# Side-chain replacements in a minibinder against an Akkermansia NPCBM/NEW2 domain-containing protein

The target was an NPCBM/NEW2 domain-containing protein from Akkermansia.

Target sequence: MPRLFFAYDLDGRWKEFRADVGLPFGSRGSVKFSVYLDGRKLMESPVLKDGDSIPVKTAVEGGRKLEIRVDDAGDGNAADWGIIANGMLTR

Starting binder sequence: DLDEVYLEFFDMSFLKDFPGFIPHAKITLKEVSDDTIEHDVTITVTDKNGNELGRAFLDLIMKNSEKDAKKFSKIVKKTMKELAEELLNQ

Predicted complex (target, then binder):
Amino acid sequence: MPRLFFAYDLDGRWKEFRADVGLPFGSRGSVKFSVYLDGRKLMESPVLKDGDSIPVKTAVEGGRKLEIRVDDAGDGNAADWGIIANGMLTR
Amino acid sequence: DLDEVYLEFFDMSFLKDFPGFIPHAKITLKEVSDDTIEHDVTITVTDKNGNELGRAFLDLIMKNSEKDAKKFSKIVKKTMKELAEELLNQ
Repeated sequence: MPRLFFAYDLDGRWKEFRADVGLPFGSRGSVKFSVYLDGRKLMESPVLKDGDSIPVKTAVEGGRKLEIRVDDAGDGNAADWGIIANGMLTR
Repeated sequence: DLDEVYLEFFDMSFLKDFPGFIPHAKITLKEVSDDTIEHDVTITVTDKNGNELGRAFLDLIMKNSEKDAKKFSKIVKKTMKELAEELLNQ
């Protein structure tokens, strides 16, 4: 199970999802982000650590359910804070 | 019709106080006007095995702006935290 999970019902009305994902400076743990569309994984971030930030830009055209999942990076440690910022759906 | 919708999220640090709970939010966006969006939100908290422990609902009509998206995210975070606190005290 992912540690945290957001789901958007897009109803086929959108073309693109974008956001920045990462961890704030001073973070002691690590996280991994995944984006799913209708149960199909569209992207998986590398392991992100202290101060890392990457852009996410995924096509969602025709999609109905967008999920953003945040997991620990398999290290078993509990500091699974993720930041998702600057989120936007466009069409 | 809106060409873009601001989505804002929140810092998850509060989850360290609830190490057996996995919250998630399901959000439906409905256009109300040229500058407003209704957010229909179902928040659930599960255990690590996926068993539902509780849920909460929000229905919020907000302006489609960075400012209001941040307000929305704060309300969702507060609601998740309150639900988790309620469940912990059962």

All structures and binding effects reported here were computed predictions, not experimental findings.

## Round 1

Tyrosine in place of the binder's Phe9, with phenylalanine in place of His24, rendered it far more potent at binding, as modelled. On the first strand, position 9 left target Phe6, Tyr8 and Ile84 for Ala85 and Asn86, hydrogen-bonding to the latter. On the second, position 24 extended its packing from target Phe5 to Leu4, Phe6 and Ala7, plausibly suiting this nonpolar stretch. Either replacement could have contributed, and both entered the working design.

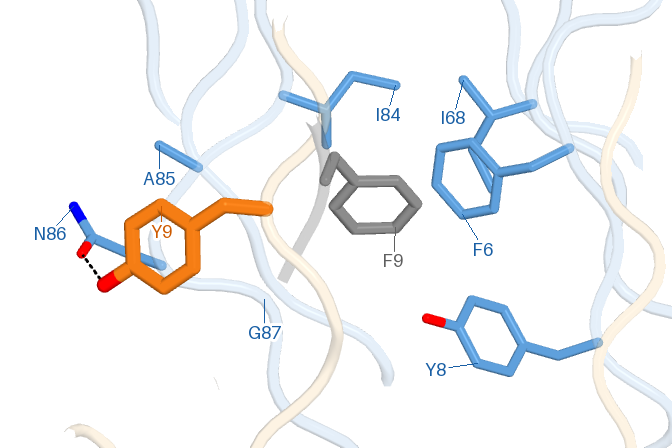
Tyrosine (orange) in place of binder Phe9 (gray), with target residues in blue, including Phe6, Tyr8, Ile84 and Asn86. Dashes in these pictures mark polar contacts in a single prediction; the discussion ignores those that don't recur across predictions.

## Round 2

Leucine in place of binder Asp3 and tyrosine in place of Ser13 were predicted to weaken binding greatly. Loop position 3 lost its backbone hydrogen bond to target Arg91, perhaps because leucine suited this charged neighbor poorly. Tyr13 reached target Pro24, where serine had lacked a stable contact, but the pair was discarded.

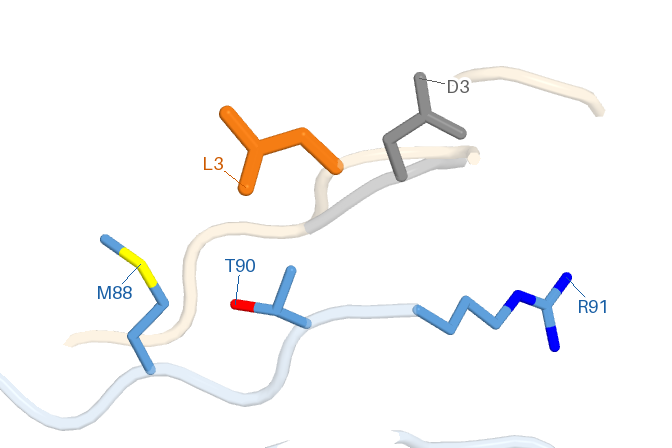
Leucine in place of binder Asp3, near target Met88, Thr90 and Arg91.

## Round 3

With valine in place of binder Lys16 and serine in place of Ile27, the complex showed impaired predicted binding. Position 16 remained peripheral. Ser27 kept the backbone bonds to target Ala7 and Asp9, but its small polar side chain probably covered target Phe6 and Tyr8 less well. Neither replacement was kept.

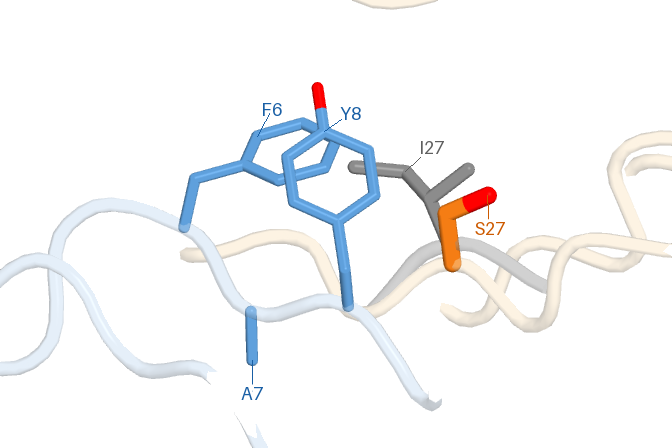
Serine in place of binder Ile27, beside target Phe6, Ala7 and Tyr8.

## Round 4

Serine in place of Asp1 and methionine in place of Glu66, introduced into the working design, shifted computed binding unfavorably. Position 1 still only grazed target Arg91, while position 66, on the second helix, lost its faint contact with target Asn86. These marginal contacts explained little, although binder Tyr9 also separated from Asn86. The working design stood.

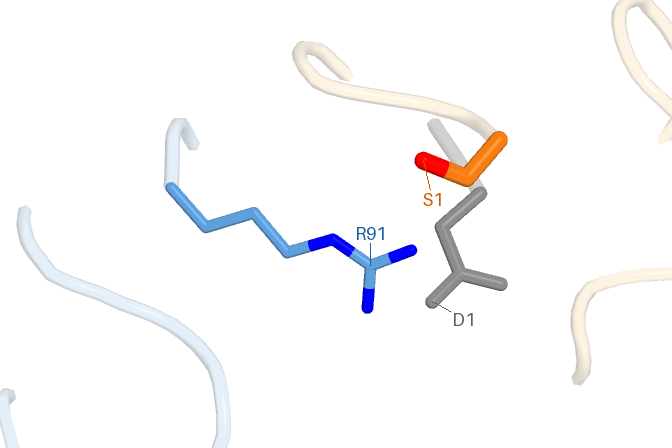
Serine in place of binder Asp1, near target Arg91.

## Round 5

Phenylalanine in place of Asp11 and lysine in place of Glu31 left the binder much less potent in the prediction. Position 11 still lay against target Ile83. Glu31, however, had formed salt bridges with target Arg13 and Arg91, and lysine instead put a positive charge near Arg91. Repulsion was a likely contributor, and the pair was dropped.

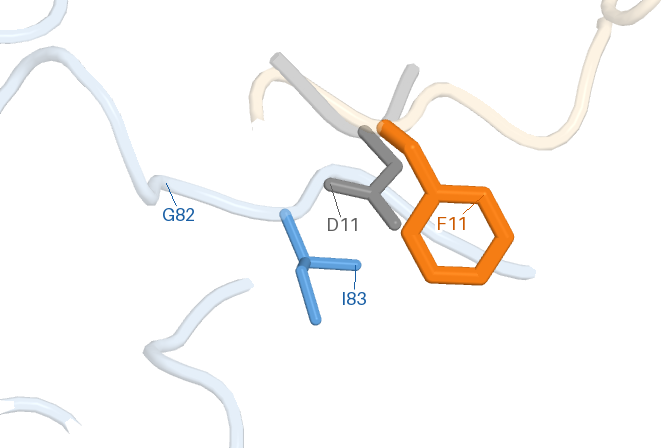
Phenylalanine in place of binder Asp11, beside target Gly82 and Ile83.

## Round 6

The prediction for lysine in place of binder Leu2 and tyrosine in place of Phe24 was weaker binding. Lys2 preserved the backbone bond to target Arg91. Tyr24 retained target Leu4 but lost Phe5, Phe6 and Ala7, suggesting that the added hydroxyl fitted poorly there. Both were set aside.

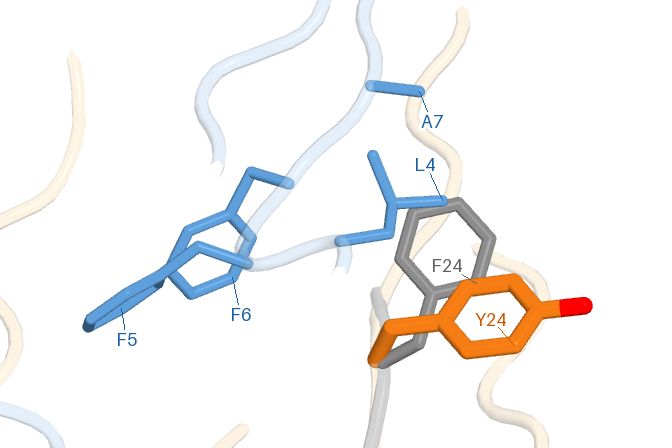
Tyrosine in place of binder Phe24, beside target Leu4 through Ala7.

## Round 7

Following phenylalanine in place of binder Pro23 and alanine in place of Phe24, the modelled complex showed improved binding. Pro23 had scarcely reached the target, whereas Phe23 rested on target Leu4 and formed backbone hydrogen bonds with Arg3 and Phe5. Proline lacks an amide hydrogen, so its removal probably let the strand pairing extend. Ala24 contacted only target Phe5, and binder Tyr9 lost its bond to Asn86, so neither the ring at 24 nor that bond appeared essential. Both replacements joined the working design.

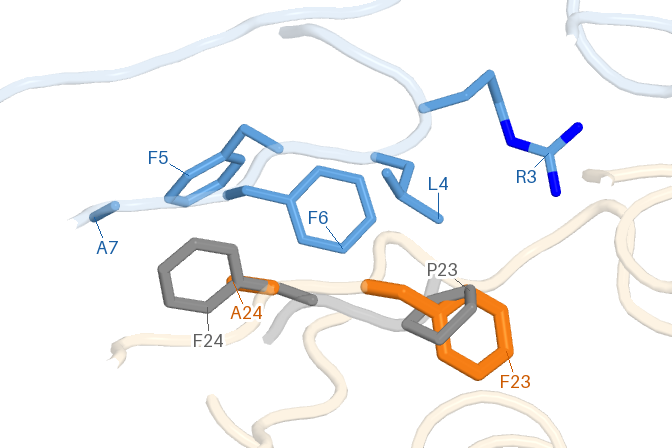
Phenylalanine in place of binder Pro23 and alanine in place of Phe24, along target Arg3 through Ala7.

## Round 8

Tryptophan in place of Val5 and arginine in place of Leu15 moved the working design's predicted binding sharply downward. Trp5 kept valine's contacts with target Trp14 and Leu89. Leu15, on the first helix, had packed against target Arg3 and Leu4 and bonded to Arg3 through its backbone. Arg15 lost these contacts and only brushed target Ala79 and Trp81, possibly disfavored by Arg3's like charge. The pair was rejected.

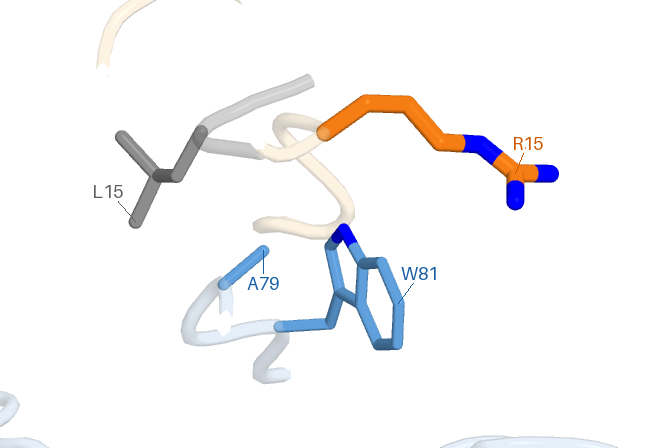
Arginine in place of binder Leu15, near target Ala79 and Trp81, with the old binder overlaid on the new pose.

## Round 9

Glutamine in place of Glu4 and aspartate in place of Glu8 made the binder neither appreciably more nor less potent, as computed. Position 4 stayed against target Met88, apparently without needing its charge. Position 8 exchanged a backbone bond with target Gly87 for a hydrogen bond to Tyr8 of the target. The working design was unchanged.

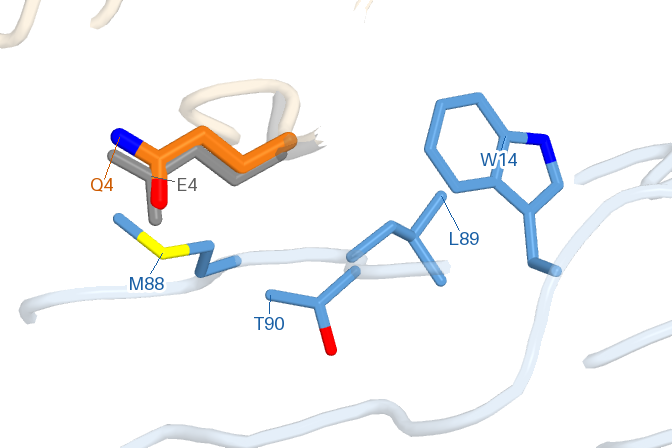
Glutamine in place of binder Glu4, near target Trp14, Met88, Leu89 and Thr90.

## Round 10

Glutamine in place of binder Met12 and isoleucine in place of Ala25 were expected to weaken binding substantially. Gln12 remained bonded to target Gly82 but moved from Val70 and Ile84 toward Leu4 and Trp81, consistent with a polar amide suiting that hydrophobic site poorly. Ile25 kept alanine's backbone bonds and its contact with target Phe6. Neither was carried forward.

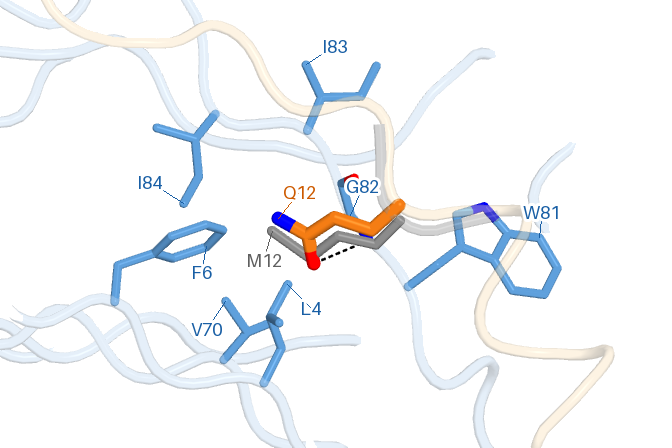
Glutamine in place of binder Met12, among target Leu4, Val70, Trp81, Gly82 and Ile84.

## Round 11

After lysine in place of binder Tyr9 and tryptophan in place of Phe21, the complex showed severely impaired binding in the model. Lys9 kept target Ile83 but lost Ala85, while Trp21 preserved the loop's backbone bond to target Arg3. Losing the ring at 9 may have mattered, but the contacts did not account for so large a decline. Both were discarded.

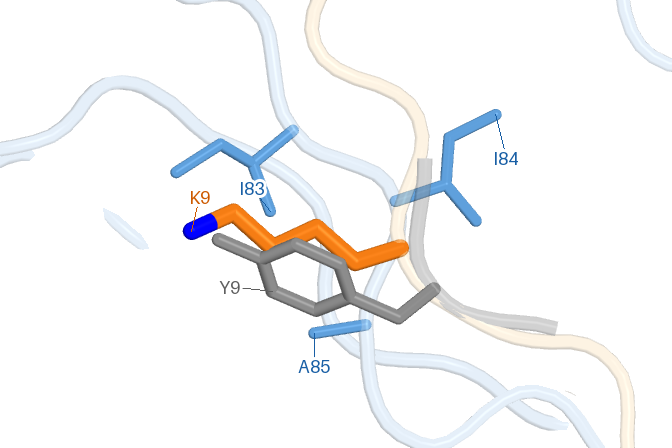
Lysine in place of binder Tyr9, beside target Ile83, Ile84 and Ala85.

## Round 12

Phenylalanine in place of Leu15 and arginine in place of Ala25, placed in the working design, shifted predicted binding very unfavorably. Phe15 kept target Leu4 but lost Arg3, as did the backbones of binder Phe18 and Phe21. Arg25 lost the backbone bond to target Phe5. Added bulk at either site may have loosened this end of the interface, and the pair was dropped.

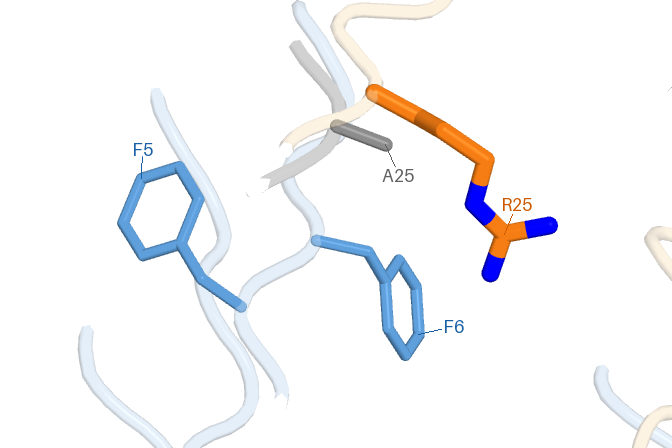
Arginine in place of binder Ala25, beside target Phe5 and Phe6.

## Round 13

Tryptophan in place of Glu4 and asparagine in place of Lys16 left the binder's modelled potency about the same. Trp4 lay on target Met88, as glutamate and glutamine had, suggesting a tolerant position. Position 16 traded its contacts with target Asp80 for hydrogen bonds to Ala79 and Trp81. Neither replacement was adopted.

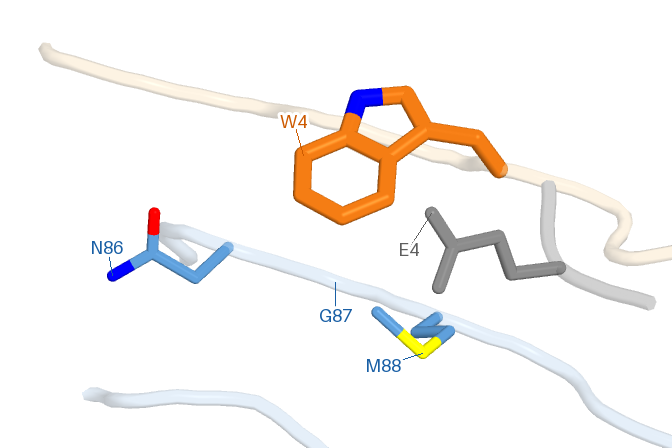
Tryptophan in place of binder Glu4, near target Asn86, Gly87 and Met88, with the old binder overlaid on the new pose.

## Round 14

Histidine in place of binder Ala24 and arginine in place of Glu66 were predicted to strengthen binding. The restored His24 contacted target Phe5, as alanine had. Glu66 had only skimmed target Asn86, but Arg66 packed against it and hydrogen-bonded to the Gly87 backbone. Arginine's reach and hydrogen-bond donors offered a plausible, though not isolated, explanation. Nearby, binder Glu8 and Tyr9 gained bonds to the backbone of target Asn86 and Ile84, respectively. Both replacements entered the working design.

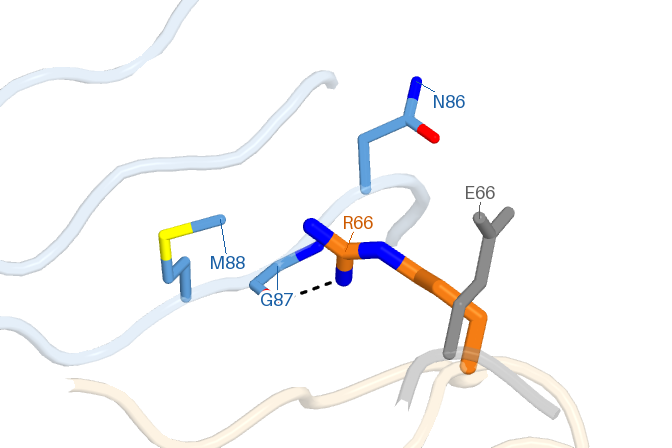
Arginine in place of binder Glu66, beside target Asn86, Gly87 and Met88.

## Round 15

With glutamate in place of binder Leu2 and valine in place of Tyr9, the complex showed poorer computed binding. Glu2 lost the backbone bond to target Arg91, although binder Asp3 gained a salt bridge there. Tyr9 had come to lie against target Phe6, Tyr8 and Ile84, hydrogen-bonding to the latter two. Valine, probably too short, made only glancing contact with Ile84 and Ala85. The pair was not kept.

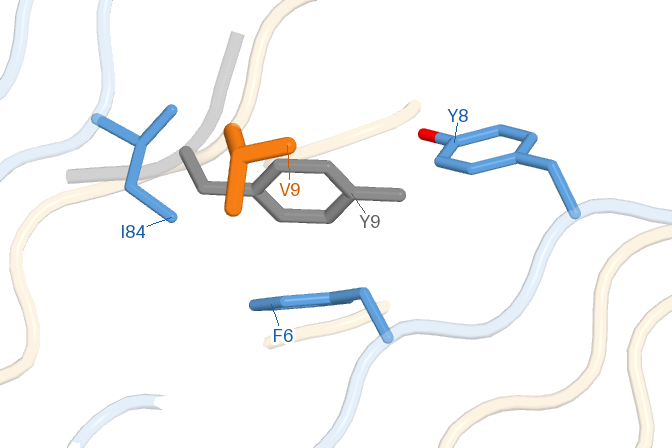
Valine in place of binder Tyr9, near target Phe6, Tyr8 and Ile84.

## Round 16

Aspartate in place of Tyr9 and methionine in place of Phe21, applied to the working design, lowered predicted binding. Asp9 contacted target Ala85 and bonded to the Asn86 backbone, but gave up Phe6, Tyr8 and Ile84, a surface that probably favored a ring. Met21 lost the backbone bond to target Arg3. Both were rejected.

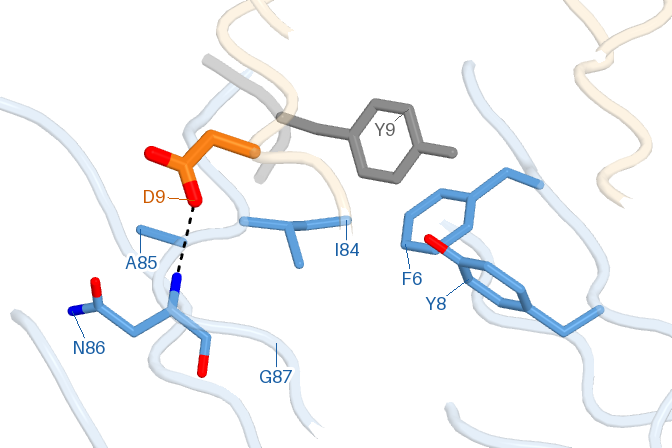
Aspartate in place of binder Tyr9, near target Phe6, Tyr8 and Ile84 through Gly87.

## Final design and target preferences

The best design came from round 14 and was predicted to bind far better than the starting one, with a confidently modelled interface. It differed only by tyrosine in place of Phe9, phenylalanine in place of Pro23 and arginine in place of Glu66.

Final binder sequence: DLDEVYLEYFDMSFLKDFPGFIFHAKITLKEVSDDTIEHDVTITVTDKNGNELGRAFLDLIMKNSRKDAKKFSKIVKKTMKELAEELLNQ

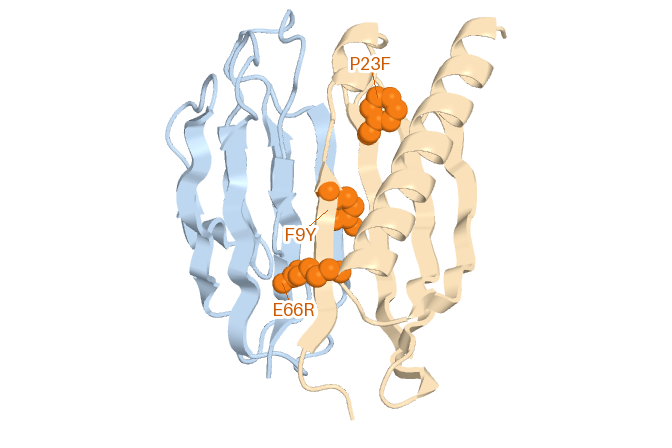
The final complex, with the target pale blue, the binder pale orange and side chains differing from the start as orange spheres.

Because replacements were paired, individual preferences remained inferences. The predictions favored two binder strands pairing with the target's backbone: positions 5 to 9 along target Ile84 to Leu89, and positions 23 to 27 along target Arg3 to Asp9, without proline at 23.

On the binder, they favored tyrosine at 9, a small residue at 25, and aliphatic hydrophobic side chains at 12, 15 and 27, facing target Val70 and Ile84, Leu4, and Tyr8, respectively. They also favored an acid at 31 for target Arg13 and Arg91, and a long hydrogen-bond donor at 66 for target Gly87. Binder position 4 tolerated varied side chains, and 24 accommodated histidine, phenylalanine or alanine. The changes to avoid in the binder were positive charge at 15 or 31, polar residues at 12 or 27, added bulk at 15 or 25, and loss of the ring at 9.